# Antibody Fv mutants against a bacterial plasmid stabilization protein

Target, a bacterial plasmid stabilization protein: MNKLVLSPSFRKAYKKIVGKIPLLQEQIDSSIKLLEKDIYDVKLKTHKLSGDLLGCYACSCGYDCRIIFTVEENNNNQTILLITIGTHDEVY

Starting Fv, numbered sequentially along each chain: VH: EVQLVESGPGLVKPSETLSLTCTVSRFSSGTYIDTWIRQPPGKGLEWIGGIDYNGTIQYSSWAKSRVTISVDTSKNQFSLKLSSVTAADTAVYYCAREEYDPETDKMKSFLWGQGTLVTVSS VL: DIQMTQSPSSLSASVGDRVTITCQSIKSSEYLRVGWYQQKPGKAPKLLIYEASKLYSGVPSRFSGSGSGTDFTLTISSLQPEDFATYYCAGRLSGLPIFTFGQGTKVEIK

Predicted starting complex, target first:
């Protein structure tokens, strides 16, 4: 199981999108659980980012829904830092 | 080329369950949404419900009490069951799939089946 | 639920005319995505415009979409004989397989 760390910016963005689309919460939470298990789960559609977001990854939490995160290895641990969540236009 | 085909009985008796299956001609590697839509004769399009590649299901408010959407990913099929039908459920039923590139979110395709008429009659 | 109200319900126009169809949502949302669809008699609908203004692949450039907030517009810059059809707007929300149609607009060629 990967260690998850939720950044302040992720917590703020999560509250915004869930507040506007309450039904999306279950799907977002399911994607976070998959990240905890395997960031390359087929459903996540995880890919590396470039440019201003170099070193970050994105995964899908539904149609036009993205989670941006980083992966850091510390000894035998893999830590996933959740940076933000939102639509494609919001996060890029 | 991806194709969608609706199949199922064209005639259903009142109070029974309408059952349709949509077969998609090949697997999708991307993000997709599968949708059921109907059109009563001479009337507009009416969304019934949809299911995405993650298994998330949404129904229209009128459909919630009577409709079940399900998926058989091994057969590349998604299905509609509408219970307790009346003559008001007579319509052409369409299935549709929209597919998006998971990296760019650009739409790759939006395809509809040709539709199948289901008549509710004694 | 998303609610989309479309106007007019029908219109008549001549070949070459500029045609405008409007669609309104009850509530504004930055997560609302509006599409435009064409349906000819006896045929399944076809997508023209997605995400308010993006032209679907293979759709002629005479079709364009615009709008934001609650007000959305489909424009046909120079109506062609093959554009006789019924047009629907539809709304959906980011993240969810939700989809709601407007009432439709029948475009007739004079």
């Amino acid at each position: 199981m990967n260690k998850l760390v939720l950044s302040p910016s992720f917590r703020k963005a999560y509250k915004k999108i869930v507040g506007k689309i309450p039904l999306l919460q279950e799907q977002i939470d399911s994607s976070i659980k998959l990240l905890e298990k395997d960031i390359y789960d087929v459903k996540l559609k995880t890919h590396k980012l470039s440019g201003d977001l170099l070193g970050c990854y994105a995964c899908s939490c539904g149609y036009d829904c993205r989670i941006i995160f980083t992966v850091e290895e510390n000894n035998n641990n893999q830590t996933i830092l959740l940076i933000t969540i939102g639509t494609h236009d919001e996060v890029y | 080329e991806v194709q969608l085909v609706e199949s199922g009985p064209g005639l259903v008796k009142p109070s029974e369950t309408l059952s349709l299956t949509c077969t998609v001609s090949r697997f999708s590697s991307g993000t997709y949404i599968d949708t059921w839509i109907r059109q009563p004769p001479g009337k507009g399009l009416e969304w019934i419900g949809g299911i995405d590649y993650n298994g998330t299901i949404q129904y229209s408010s009128w459909a919630k009490s009577r409709v079940t959407i399900s998926v058989d990913t091994s057969k590349n099929q998604f299905s509609l069951k509408l219970s307790s039908v009346t003559a008001a459920d007579t319509a052409v039923y369409y299935c549709a799939r929209e597919e998006y590139d998971p990296e760019t979110d650009k739409m790759k395709s939006f395809l509809w089946g040709q539709g199948t008429l289901v008549t509710v009659s004694s | 639920d998303i609610q989309m109200t479309q106007s007019p319900s029908s219109l008549s126009a001549s070949v070459g005319d500029r045609v405008t169809i409007t669609c309104q949502s009850i509530k504004s949302s930055e997560y609302l995505r509006v599409g435009w669809y064409q349906q000819k008699p006896g045929k399944a609908p076809k997508l023209l415009i997605y995400e308010a203004s993006k032209l679907y692949s293979g759709v002629p450039s005479r079709f364009s979409g615009s709008g934001s907030g609650t007000d959305f517009t489909l424009t046909i810059s120079s109506l062609q004989p093959e554009d006789f059809a019924t047009y629907y707007c539809a709304g959906r929300l980011s993240g969810l397989p939700i989809f709601t149609f407007g009432q439709g607009t029948k475009v007739e060629i004079k």

All structures and binding outcomes here are computed predictions, not measurements.

## Mutant 1

With glutamate in place of heavy-chain Gly30, arginine in place of light-chain Ser94 and methionine in place of light-chain Leu96, the predicted interface becomes much weaker. No reliable pose emerges, so the cause is unclear. In the starting design, which stays, Ser94 hydrogen-bonds to target Asp64 and Leu96 rests on target Ile21, Leu23 and Leu24.

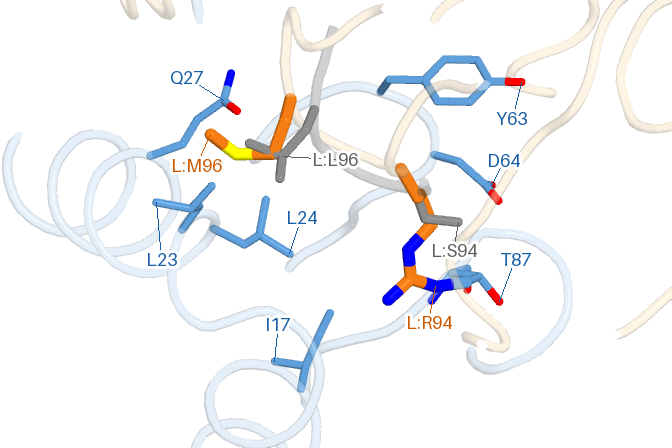
Light-chain Arg94 and Met96 near target Leu23, Leu24 and Asp64, with old side chains gray, new ones orange and target residues blue. Dashes in these pictures mark polar contacts in a single prediction; the discussion ignores those that don't recur across predictions.

## Mutant 2

With aspartate in place of heavy-chain Pro102 and tyrosine in place of heavy-chain Glu103, predicted binding rises. Both positions keep their partners: target Lys45 and Arg66 for 102, and target His47 for 103. Aspartate may suit its basic neighbors, or the ring may cover His47 better. Both swaps carry forward.

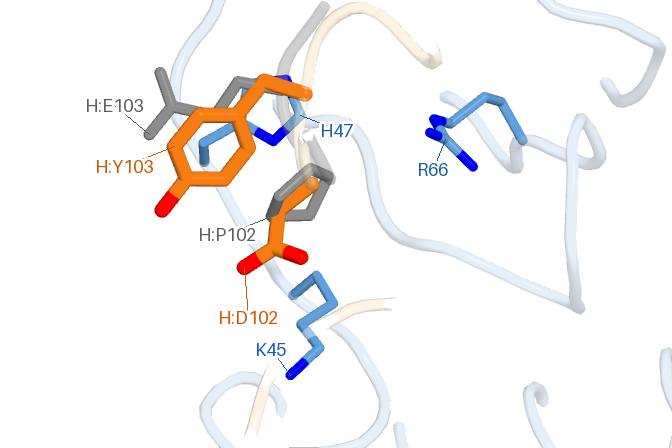
Heavy-chain Asp102 and Tyr103 with target Lys45, His47 and Arg66.

## Mutant 3

Three heavy-chain swaps, arginine in place of Tyr100, proline in place of Asp102 and proline in place of Met107, tighten the predicted hold. Arg100 keeps contact with target Tyr63 and adds target Asp64, a plausible charge match despite target Arg66 nearby. Pro102 gives up target Lys45 and Arg66, while position 107 still has no steady partner. Heavy-chain Thr31 now engages target Lys45 and Tyr63. This becomes the running best.

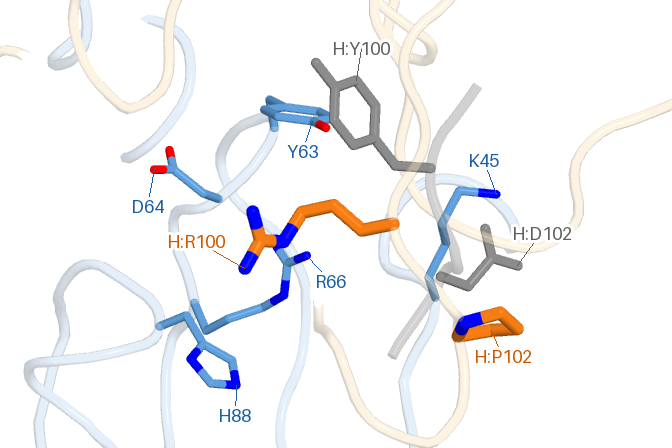
Heavy-chain Arg100 and Pro102 with target Lys45, Tyr63, Asp64 and Arg66.

## Mutant 4

Tyrosine in place of heavy-chain Thr31, with methionine in place of heavy-chain Tyr32, sharply reduces modelled engagement relative to the running best. Thr31 hydrogen-bonds to target Arg66 and the backbone of target Tyr63; the bulkier tyrosine retains only packing on target Lys45, suggesting a site suited to a small polar residue. Met32 also loses a faint contact with Tyr63.

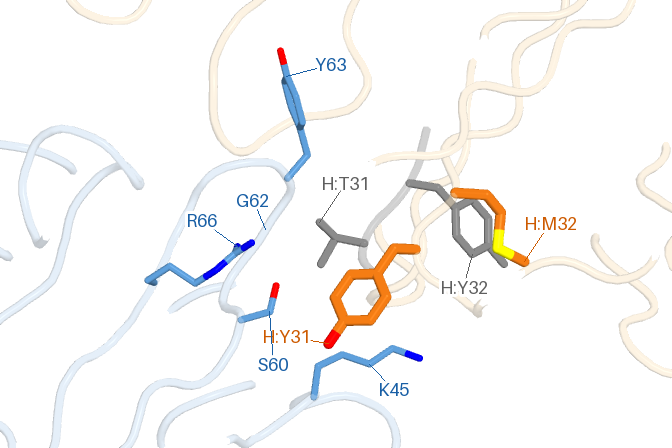
Heavy-chain Tyr31 and Met32 with target Lys45, Tyr63 and Arg66.

## Mutant 5

Here alanine in place of heavy-chain Ile33, phenylalanine in place of heavy-chain Asp52 and phenylalanine in place of light-chain Ser94 lower predicted binding. Ala33 no longer reaches target Tyr63, and the phenylalanines lose hydrogen bonds to target Gln27 and Asp64, respectively. Phe94 packs widely, including on target Ile17, Ile21 and Leu24, but apparently cannot offset the losses.

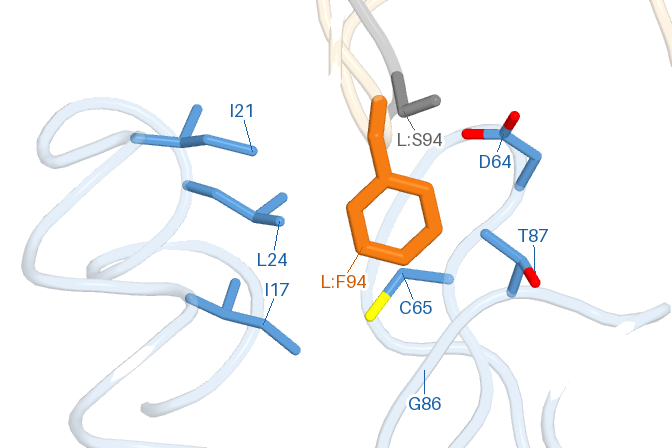
Light-chain Phe94 among target Ile17, Ile21, Leu24 and Asp64.

## Mutant 6

Relative to the running best, arginine in place of heavy-chain Lys106 and serine in place of light-chain Gly95 strengthen the predicted interaction. Arg106 lies against target His88, which lysine only grazes. Ser95 packs on target Leu24 and Asp64 and hydrogen-bonds to the latter's backbone, perhaps filling space that glycine leaves empty. Heavy-chain Arg100 also gains a salt bridge to Asp64. Both swaps join the running best.

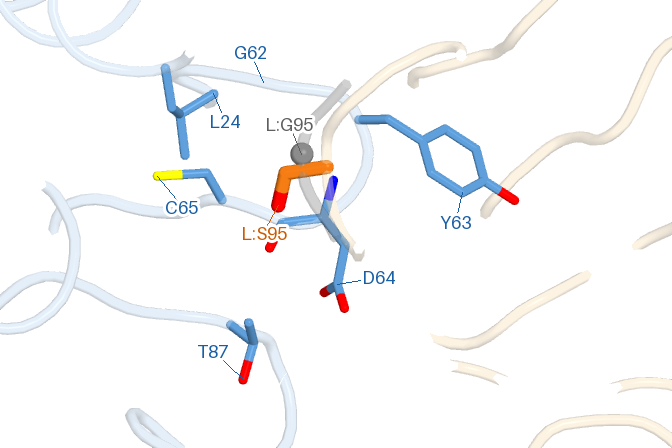
Light-chain Ser95 beside target Leu24 and Asp64.

## Mutant 7

With lysine in place of heavy-chain Glu99 and phenylalanine in place of light-chain Tyr31, the interface is expected to weaken greatly. The mutant has no dependable pose. Phenylalanine lacks the hydroxyl that likely bonds Tyr31 to target Glu90, but the charge reversal at 99, which only brushes target Tyr63, could also be responsible.

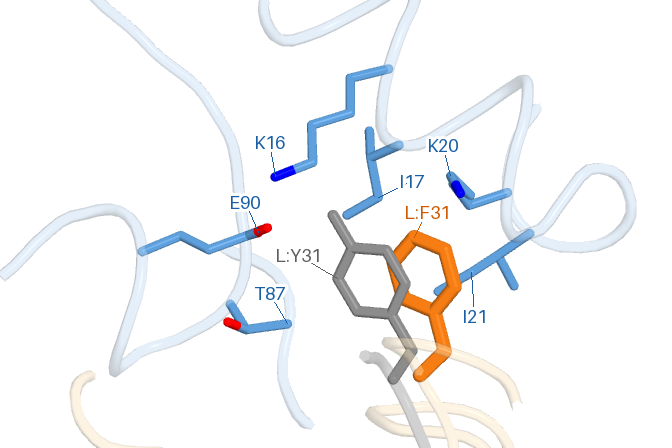
Light-chain Phe31, laid onto the earlier pose, near target Lys20, Ile21 and Glu90.

## Mutant 8

With proline in place of heavy-chain Asn54 and tyrosine in place of heavy-chain Glu98, predicted binding falls steeply, and the pose is again uncertain. Asn54 hardly meets target Gln27 and Lys43, whereas Glu98 packs against target Tyr63. Proline might distort its loop, or tyrosine might crowd Tyr63.

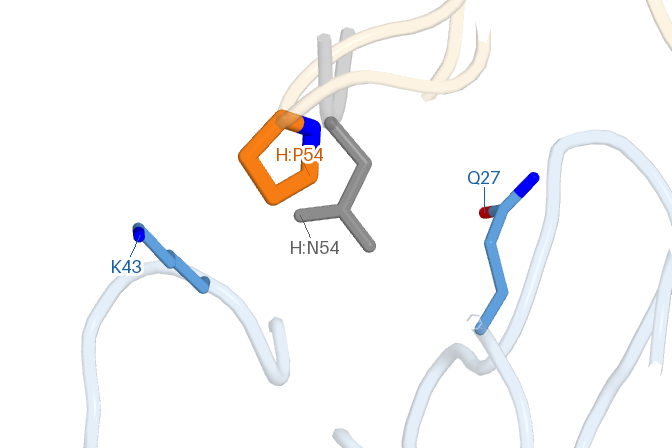
Heavy-chain Pro54, laid onto the earlier pose, near target Gln27 and Lys43.

## Mutant 9

The heavy-chain swaps are serine in place of Asn54, tyrosine in place of Thr104 and histidine in place of Asp105. The modelled hold is looser. Ser54 gains a hydrogen bond to target Gln27, and Tyr104 keeps the backbone bond to target His88. His105 turns to His88 too, abandoning aspartate's salt bridge to target Arg66 and hydrogen bond to target Tyr92, a plausible cost.

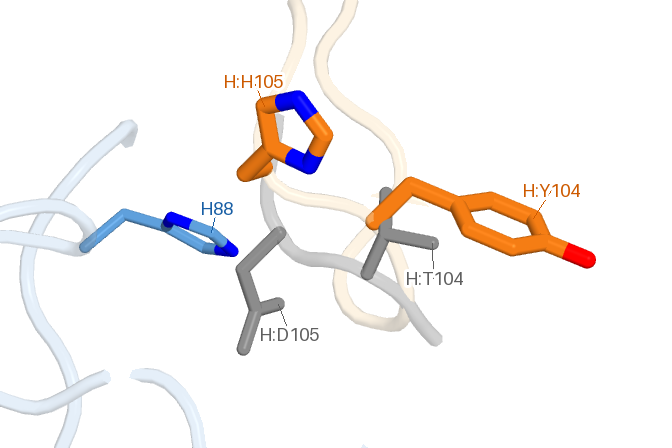
Heavy-chain Tyr104 and His105 near target His88, with the old binder laid onto the new pose.

## Mutant 10

Tryptophan in place of heavy-chain Tyr103, isoleucine in place of heavy-chain Thr104 and asparagine in place of light-chain Arg92 greatly reduce predicted engagement. Backbone hydrogen bonds from 103 and 104 to target His47 and His88 disappear, though Trp103 packs on His47. The shorter Asn92 loses target Tyr63. Any of these losses could contribute.

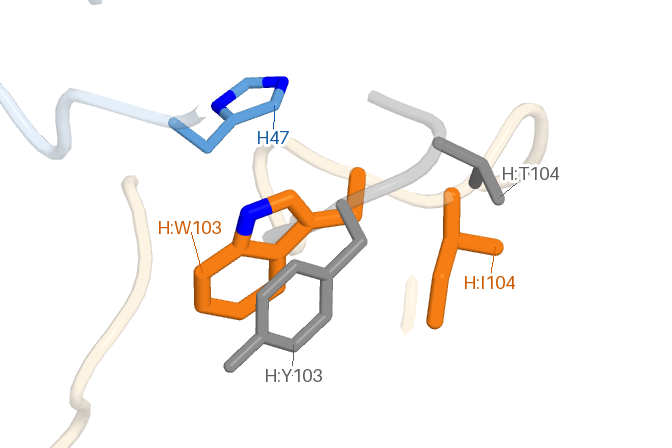
Heavy-chain Trp103 and Ile104 with target His47.

## Mutant 11

Here asparagine in place of heavy-chain Asp105 and tryptophan in place of light-chain Arg92 lower predicted binding sharply. No trustworthy pose is available to explain it. Neutral asparagine cannot form a salt bridge with target Arg66, and tryptophan may be too broad for arginine's spot against target Tyr63.

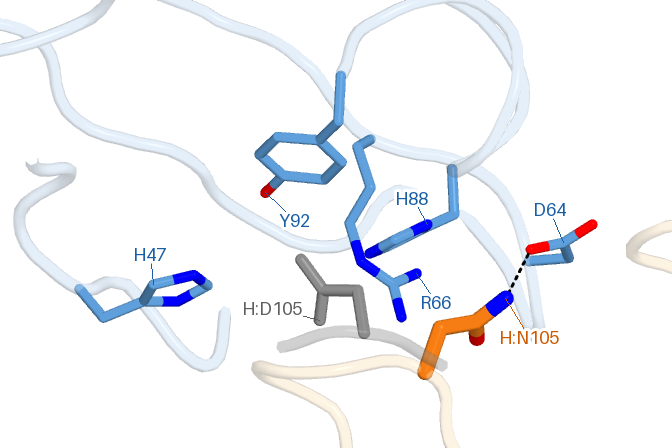
Heavy-chain Asn105 with target Asp64, Arg66 and Tyr92.

## Mutant 12

Against the running best, phenylalanine in place of heavy-chain Tyr53 and threonine in place of heavy-chain Glu99 weaken the computed interaction. Phe53 still packs on target Lys45 and Gly62 and adds target Ser60, but loses the hydrogen bond to Gly62's backbone, suggesting that the hydroxyl matters. Position 99 stays marginal to target Tyr63, though an indirect effect is possible.

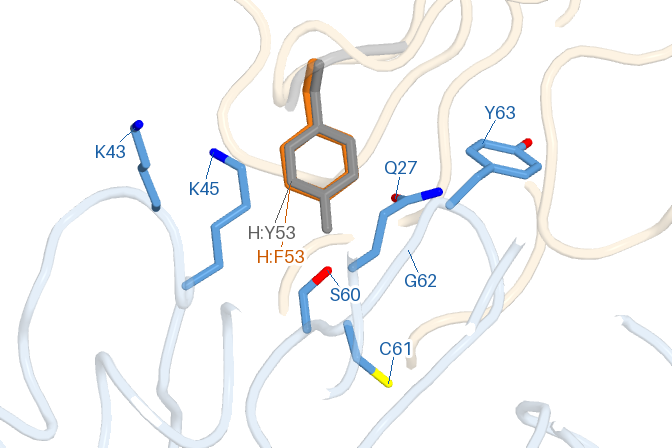
Heavy-chain Phe53 with target Lys45, Ser60 and Gly62.

## Mutant 13

With leucine in place of heavy-chain Tyr53 and tryptophan in place of light-chain Leu93, the predicted interface becomes far weaker. Lacking both ring and hydroxyl, Leu53 keeps target Lys45 but loses target Gly62 entirely. Trp93, despite its size, fails to keep leucine's contact with target Ile21.

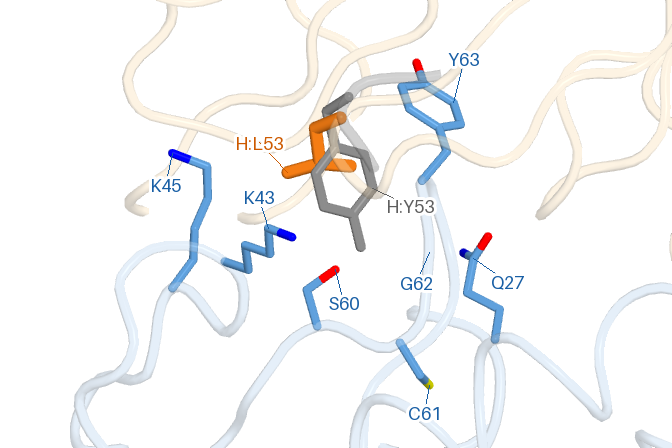
Heavy-chain Leu53 with target Lys45 and Gly62.

## Mutant 14

With alanine in place of heavy-chain Pro102 and phenylalanine in place of light-chain Leu93, predicted binding stays about level. Ala102 loses a backbone hydrogen bond to target His47, and Phe93 loses target Ile21. Both contacts seem dispensable, which points to position 53 or tryptophan's bulk in the previous mutant. The running best is unchanged.

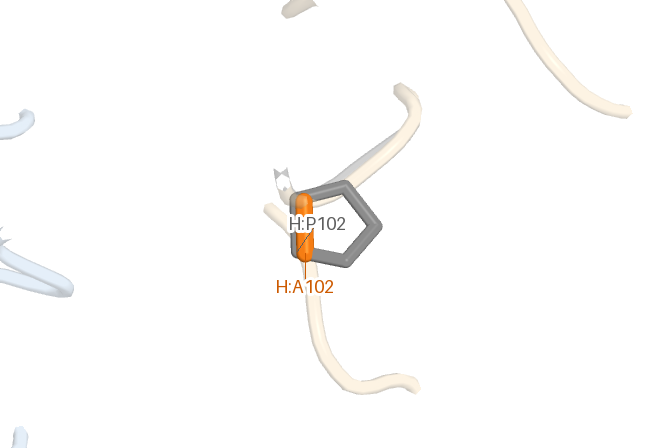
Heavy-chain Ala102, with no target residue close enough to be drawn.

## Mutant 15

The heavy-chain swaps are phenylalanine in place of Tyr53, aspartate in place of Glu99 and asparagine in place of Asp105. The predicted hold is much looser. Phe53 again loses the bond to target Gly62, and Asp99 only skims target Tyr63. Asn105 hydrogen-bonds to target Asp64 and Arg66, seemingly a poor exchange for the salt bridge and the contact with target Tyr92.

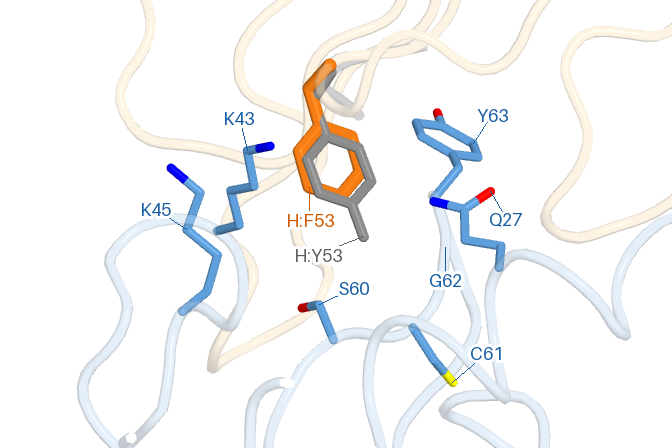
Heavy-chain Phe53 with target Lys45, Gly62 and Tyr63.

## What this target wants

The overall best is mutant 6, with a confidently modelled interface and far stronger predicted binding than the start. It differs by heavy-chain Arg100, Tyr103, Arg106 and Pro107 and light-chain Ser95.

Final sequence: VH: EVQLVESGPGLVKPSETLSLTCTVSRFSSGTYIDTWIRQPPGKGLEWIGGIDYNGTIQYSSWAKSRVTISVDTSKNQFSLKLSSVTAADTAVYYCAREERDPYTDRPKSFLWGQGTLVTVSS VL: DIQMTQSPSSLSASVGDRVTITCQSIKSSEYLRVGWYQQKPGKAPKLLIYEASKLYSGVPSRFSGSGSGTDFTLTISSLQPEDFATYYCAGRLSSLPIFTFGQGTKVEIK

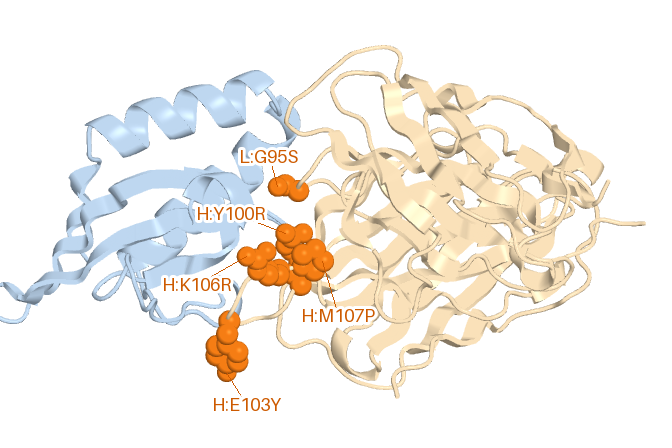
The final complex, with the target pale blue, the binder pale orange and side chains that differ from the start as orange spheres.

Swaps always come in groups, so individual roles are inferred. The predictions favor surrounding target Tyr63 with heavy-chain Thr31, Ile33, Glu98 and Arg100 and light-chain Arg92. They also favor paired charges: heavy-chain Arg100 with target Asp64, and heavy-chain Asp105 with target Arg66. Tyrosines at heavy-chain 53 and light-chain 31 supply both packing and hydrogen bonds, to target Gly62 and Glu90.

Small polar residues suit light-chain 94 and 95 beside target Asp64, while light-chain Leu96 covers the hydrophobic patch of target Ile21, Leu23 and Leu24. Heavy-chain 102 to 104 hold target His47 and His88 through backbone bonds, supported by Arg106, and position 102 appears tolerant.

The predictions disfavor mutants that remove the acid at heavy-chain 105, strip either tyrosine's hydroxyl, replace light-chain Arg92, or add bulk at heavy-chain 31 or light-chain 94.